# Editing a minibinder against a Spongiibacter protein

The target was the polyhydroxyalkanoic acid system protein from Spongiibacter.

Target sequence: MVSTISISQSHAKSEDDVREMLESLAEKLKHEYDVTAQWLSDRELELKRSGIEGRLTMLSGEVKVDLRLGMLMSPFKSKIRDELSRAMAEKLA

Starting binder: MSEEEINRGRRKRARAVYEEMMRALQARKDAVIAAGGKNAPEQVRETDEAIMQAKIIHLMRTLL

The predicted pose of the binder on its target:
């Protein structure tokens, strides 16, 4: 029915720096598209809006992104994964 | 090839993927409306949600 993108990117940034980056992302998504961003723990940020569910997880030296894609987005899954993974590598590596 | 040329190519490709998605989703929305079937309102809503998802994902790519 739906599919999920999962991407991980290693980094050498401090946890505080990564948390600040995720907070900034959350603020922009809320401002631009009214996305609800809620920390489920000190390491998991949930993103929700009608038609999107995502989770950003802070792991040791790594950030994981999980996105649930709607059915109509399935034809673009690999292109979305590739471009998002590339963006994360540029930002975090 | 310079690092600036590589970065410009990456930004251009990211934009092209976004525009490809938007063209396909808009075409689906137009087709659903033109067909006018009993499920058209639900199908339009589903397509509008996908359009929003594409916009959110594109913004995430610029921020991550």
């Amino acid at each position: 029915m739906v599919s999920t993108i999962s991407i991980s990117q290693s980094h050498a940034k401090s946890e505080d720096d990564v948390r600040e980056m995720l907070e900034s992302l959350a603020e922009k998504l809320k401002h631009e598209y009214d996305v609800t961003a809620q920390w489920l723990s000190d390491r998991e940020l949930e993103l929700k809006r009608s038609g999107i569910e995502g989770r950003l997880t802070m792991l040791s030296g790594e950030v994981k992104v999980d996105l649930r894609l709607g059915m109509l987005m399935s034809p673009f899954k690999s292109k979305i994964r590739d471009e998002l993974s590339r963006a994360m590598a540029e930002k975090l590596a | 090839m310079s690092e600036e040329e590589i970065n410009r190519g990456r930004r251009k490709r990211a934009r092209a993927v976004y525009e490809e998605m938007m063209r396909a989703l808009q075409a689906r929305k137009d087709a659903v409306i033109a067909a006018g079937g009993k499920n058209a309102p639900e199908q339009v809503r589903e397509t509008d949600e996908a359009i929003m998802q594409a916009k959110i994902i594109h913004l995430m790519r610029t921020l991550l």

Every structure and effect reported here was computationally predicted, not measured.

## The middle of helix 2

The first mutant changed Q to A at position 53, in the binder's second helix. The glutamine had touched target I52, L69 and M73 and hydrogen-bonded to the backbone of R68 and G70. This variant was predicted to bind more tightly than the start, and became the incumbent. Alanine kept only target I52, but binder I57 now reached I52 and L69. The smaller side chain probably let the helix settle against this hydrophobic patch.

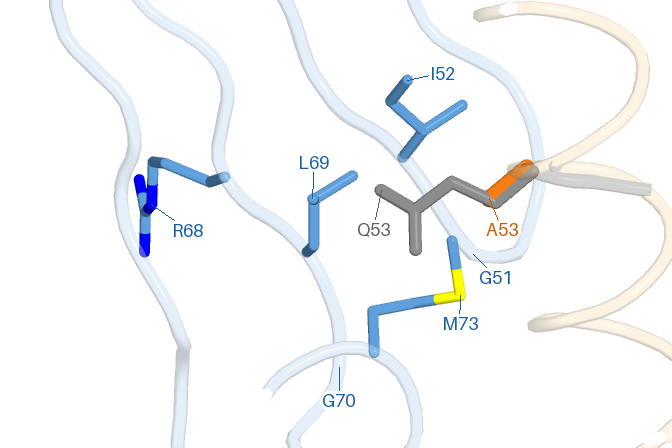
Q to A at position 53, old side chain gray and new orange, with target I52, L69 and M73 in blue. Each close-up shows one of several predicted models, with close polar atoms joined by dashes; some don't hold up in repeat predictions, and the text doesn't count them.

Next came A to E at position 24, E to D at 49, M to R at 52 and I to N at 56. The first two had touched target F76 and S50 respectively, while M52 and I56 shared target Y33 and R49. Grafting these onto the incumbent greatly loosened its predicted grip. Binder R52 faced the like charge of target R49, and N56 held only target Y33. Repulsion and lost hydrophobic packing may both have contributed.

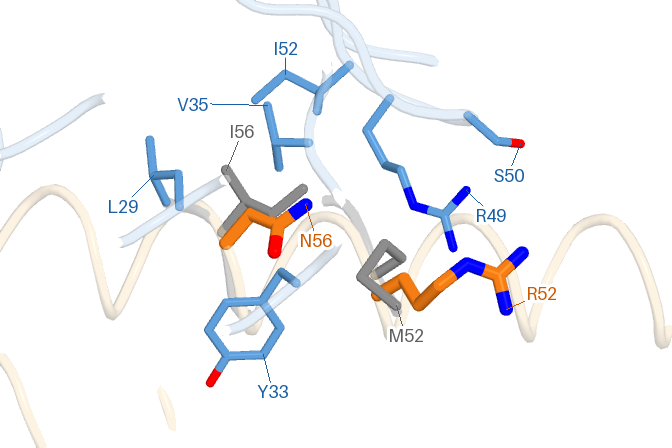
I to N at position 56 and M to R at 52, with target Y33, V35, R49 and I52.

## The start of helix 1

A single edit, N to D at position 7, replaced a hydrogen-bond partner of target E90. The prediction classed this mutant as affinity-neutral, and the incumbent stayed. Aspartate made no lasting contact, suggesting the bond had been worth little.

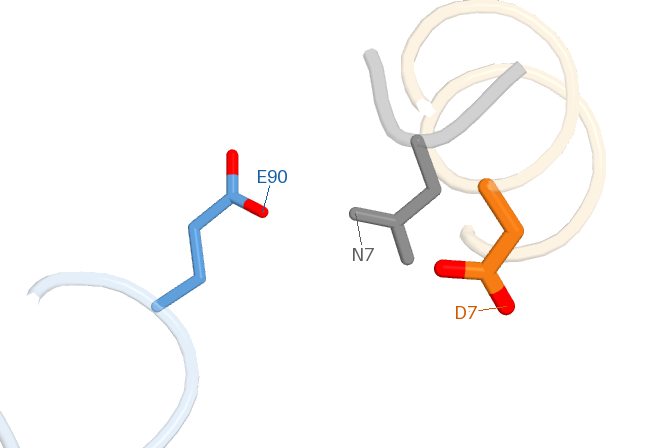
N to D at position 7, with target E90.

## Helix 2 and the tail

Another mutant combined E to L at position 49, A to F at 54, I to V at 56 and I to L at 57. Binder E49 had touched target S50, A54 had grazed M73, and both isoleucines had rested on target I52. This variant was predicted to bind far less tightly than the incumbent. Although F54 gained packing on target M73 and I80, V56 lost target R49 and L57 lost L84. Shape apparently mattered as well as hydrophobicity.

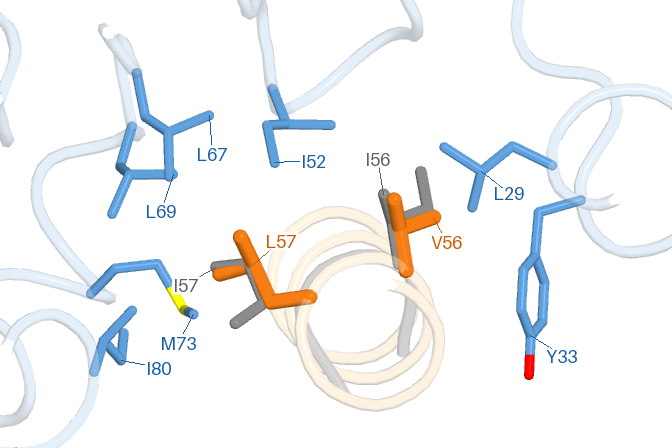
I to L at position 57 and I to V at 56, with target Y33, I52, L69 and I80.

Then N to D at position 7 returned, with I to E at 56, L to F at 63 and L to Y at 64. Binder I56 had lain against target Y33, V35, R49 and I52, and both tail leucines against L25. Adding these edits sharply weakened the modelled grip. E56 formed a salt bridge with target R49 but lost I52, while the aromatics found new neighbours. Placing a charge among hydrophobic residues plausibly cost more than the bridge repaid.

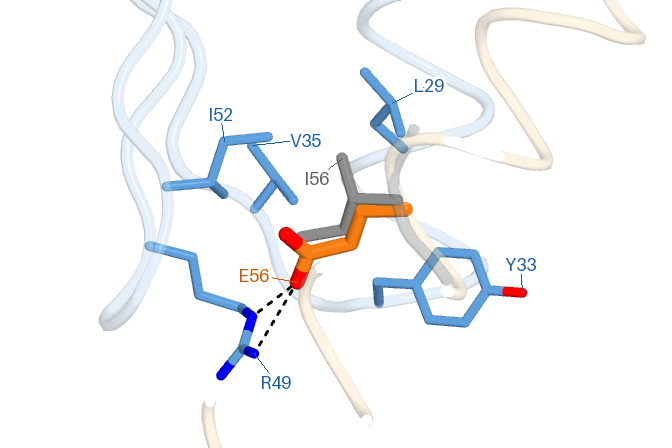
I to E at position 56, with target Y33, V35, R49 and I52.

The next edits spanned both helices: R to H at position 13, A to T at 14, L to R at 59 and M to I at 60. The first two sat by target E83; L59 had touched target L29, E32 and Y33, and M60 had touched L29 and L67. The computed classification was affinity-reducing. H13 and T14 hydrogen-bonded to target E83 and R59 paired with E32, but I60 lost target L67. The new polar contacts seemingly could not offset poorer packing.

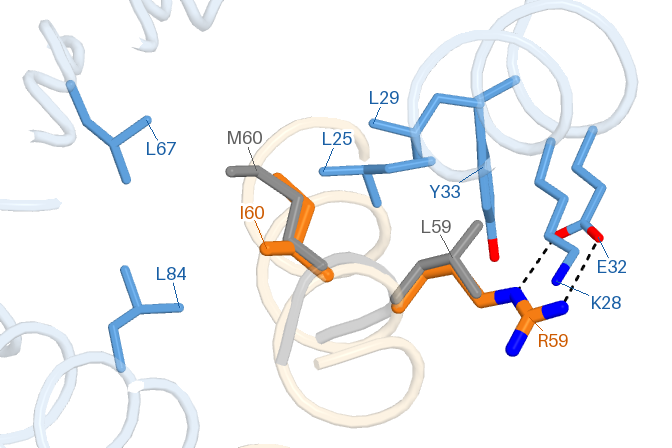
L to R at position 59 and M to I at 60, with target L29, E32, Y33 and L67.

L to V at position 25 came with M to E at 60. The leucine had only brushed target L72 and M73, whereas the methionine had rested on L29 and L67. The variant was predicted to bind much less tightly. Glutamate found no stable partner, and binder L59 lost target L29, so a charge probably suited this greasy surface poorly.

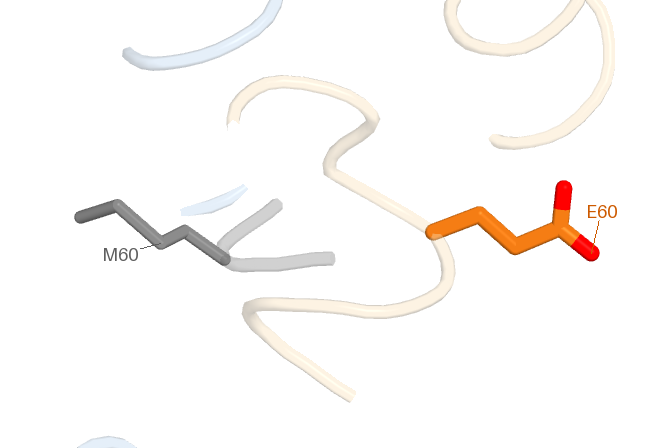
M to E at position 60, with the old binder overlaid on the new pose and no target residue near enough to draw.

## Helix 1 along target K79 and I80

E to L at position 20 and M to Q at 21 replaced a salt bridge to target K79 and packing on F76 and I80. Grafting the pair onto the incumbent greatly loosened its predicted grip. Leucine made no steady contact, and glutamine kept only F76. Losing the charge pair, the hydrophobic cover or both could explain it.

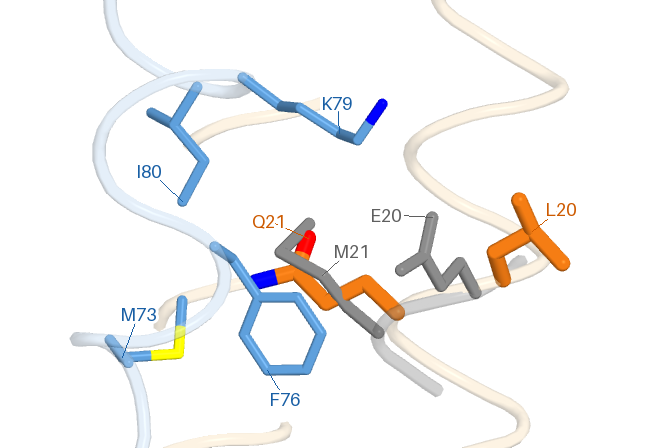
E to L at position 20 and M to Q at 21, with target F76, K79 and I80.

V to L at position 17 came with L to N at 63. The valine had touched target K79 and E83, and the tail leucine target L25 and K28. The prediction classed this mutant as affinity-enhancing, and both edits entered the incumbent. L17 additionally reached target I80, N63 hydrogen-bonded to target K28, and binder R61 gained a salt bridge to E83. Leucine's longer reach may have helped, though neither edit was tested alone.

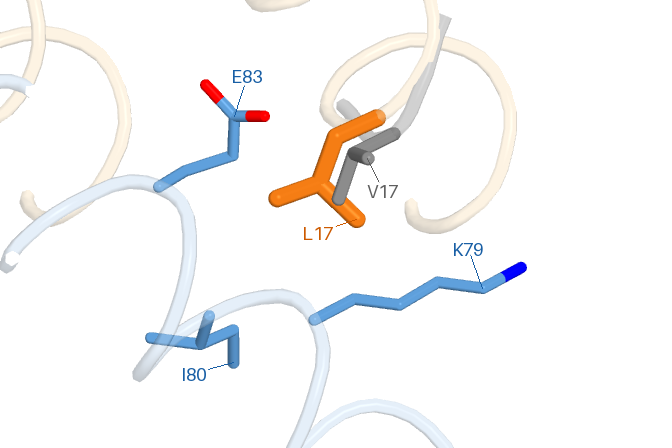
V to L at position 17, with target K79, I80 and E83.

## Around target Y33

Next were E to Y at position 46, which had touched target L72, and M to I at 52, which had touched Y33 and R49. This variant was expected to bind less tightly than the new incumbent. Isoleucine kept both partners, but tyrosine only skimmed L72, and binder A50 lost target M73. That end of the helix perhaps sat less snugly.

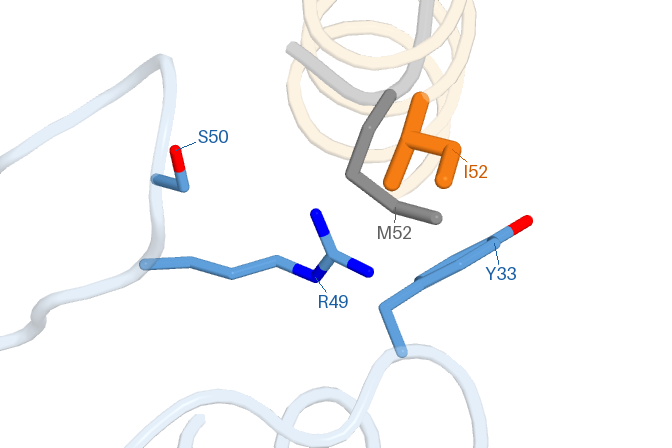
M to I at position 52, with target Y33, R49 and S50.

Then came R to D at position 13, E to L at 49, M to F at 52 and I to L at 57. The arginine had paired with target E83, and the others had covered target residues including S50, Y33 and I52. Together these edits greatly weakened the modelled grip. D13 now faced the like charge of target E83. The other three kept their partners, although packing on target F76, M73 and L67 thinned elsewhere. Repulsion and altered fit were both plausible causes.

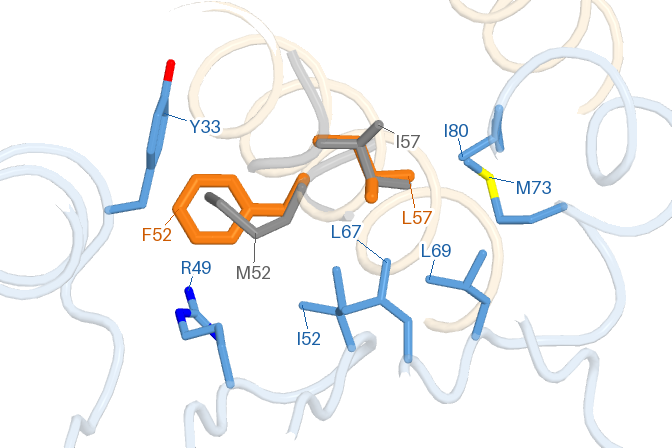
I to L at position 57 and M to F at 52, with target Y33, R49, I52 and L69.

L to Y at position 59 altered a residue lying on target K28, L29, E32 and Y33. The computed classification was affinity-neutral, so leucine stayed. Tyrosine kept the same partners while nearby binder residues shed contacts, suggesting that a ring fitted without offering a net gain.

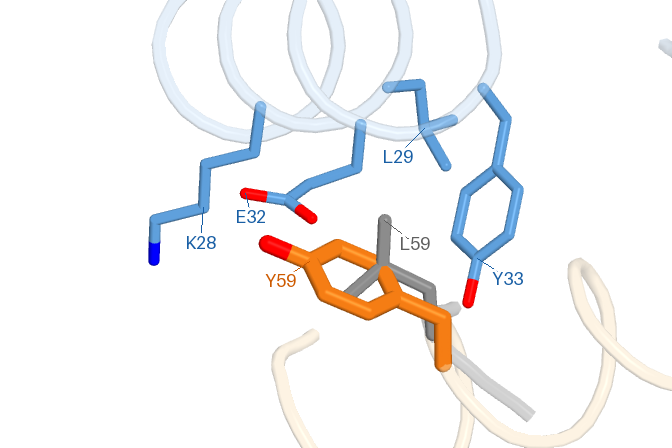
L to Y at position 59, with target K28, L29, E32 and Y33.

## The target's C-terminal helix

Another mutant carried R to H at position 28, N to T at 39, R to L at 61 and L to E at 64. Binder R28 had touched target L72, N39 had no steady partner, R61 had formed salt bridges with target E83 and E90, and L64 had touched M88. This variant was predicted to bind more tightly, and became the incumbent. L61 lay against target E83 and L84, H28 kept L72, and T39 and E64 made no lasting contact. Hydrophobic packing at 61 was a plausible contributor, but it was never isolated.

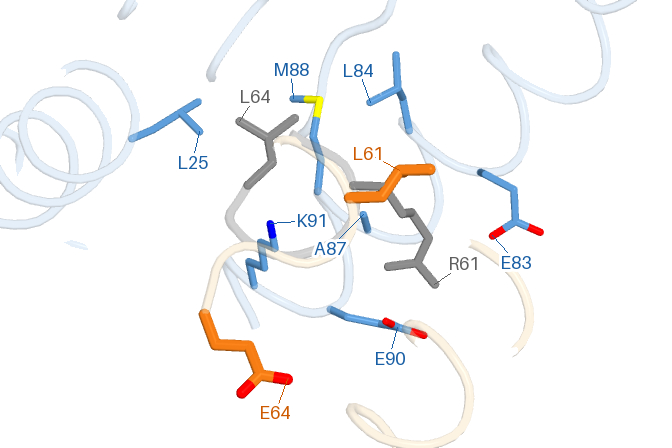
R to L at position 61 and L to E at 64, with target E83, L84, M88 and E90.

I to N at position 6 and R to F at 10 came with E to W at 46 and M to W at 52. The first pair had contacted target E90, the third L72, and the fourth Y33 and R49. Grafting them onto the incumbent loosened its predicted grip. Neither N6 nor F10 held target E90, W46 merely grazed L72, and W52 gained no partner. The lost salt bridge from position 10 may have mattered.

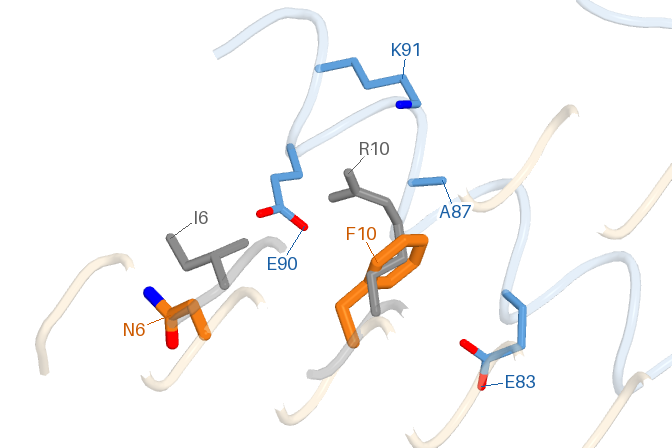
R to F at position 10 and I to N at 6, with target A87, E90 and K91.

## The central hydrophobic surface

Next came E to D at position 20, I to W at 57, M to Q at 60 and N to G at 63. Their target partners had included K79, I52, L84 and L25, respectively. The prediction classed this mutant as strongly affinity-reducing. The binder could not be placed reliably, so contacts offered no explanation, though tryptophan might have been too bulky.

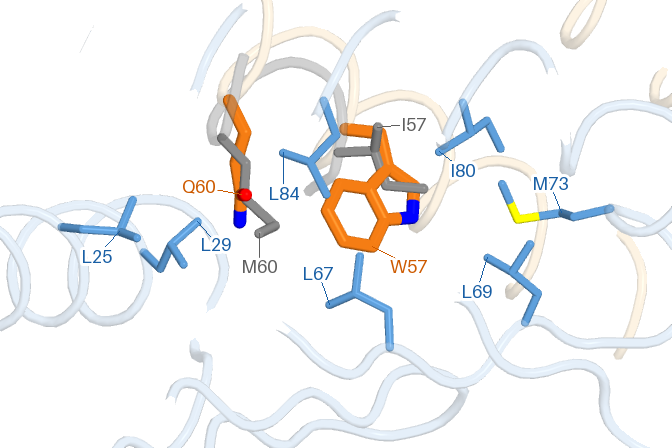
I to W at position 57 and M to Q at 60, with target L29, L69, I80 and L84.

R to M at position 13 and L to R at 17 joined A to G at 53 and I to V at 56. The first pair had shared target E83, with L17 also on K79 and I80, and the second pair had shared target I52. The variant was predicted to bind far less tightly. R17 paired with target E83 but abandoned K79 and I80, M13 and G53 made only glancing contact, and V56 lost target L29, V35 and R49. Thinner packing along both helices was the likely cause.

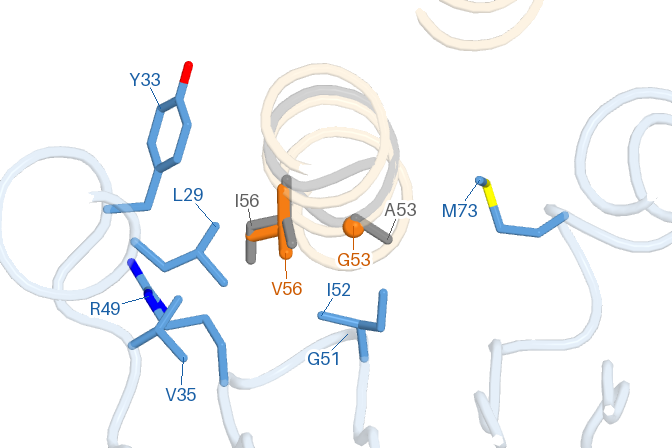
I to V at position 56 and A to G at 53, with target L29, Y33, V35 and I52.

## The whole interface

The best design carried A53, L17, N63, H28, T39, L61 and E64, and was predicted to bind far more tightly than the start.

Final binder: MSEEEINRGRRKRARALYEEMMRALQAHKDAVIAAGGKTAPEQVRETDEAIMAAKIIHLMLTNE

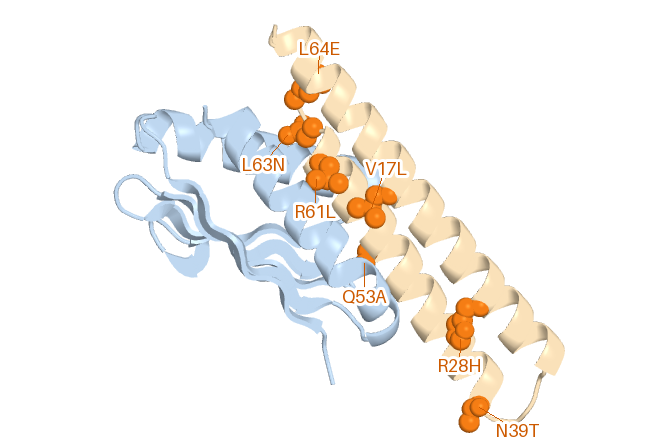
The final complex, target pale blue and binder pale orange, with side chains that differ from the start as orange spheres.

The predictions favored a closely fitted hydrophobic face on binder helix 2: a small alanine at 53, isoleucines at 56 and 57 around target I52, and methionines at 52 and 60. Leucine at 61 belonged to the best design, and position 59 accepted leucine or tyrosine. On helix 1, they favored L17 and M21 over target I80, flanked by binder E20 pairing with target K79, and binder R10 and R13 facing target E90 and E83.

They disfavored mutants with polar or charged residues at 56 or 60, reshaped side chains at 56 or 57, aromatics at 46, or new like-charge pairs at 13 or 52. Most of these preferences came from combined edits, so they were less certain than the one for alanine over glutamine at 53.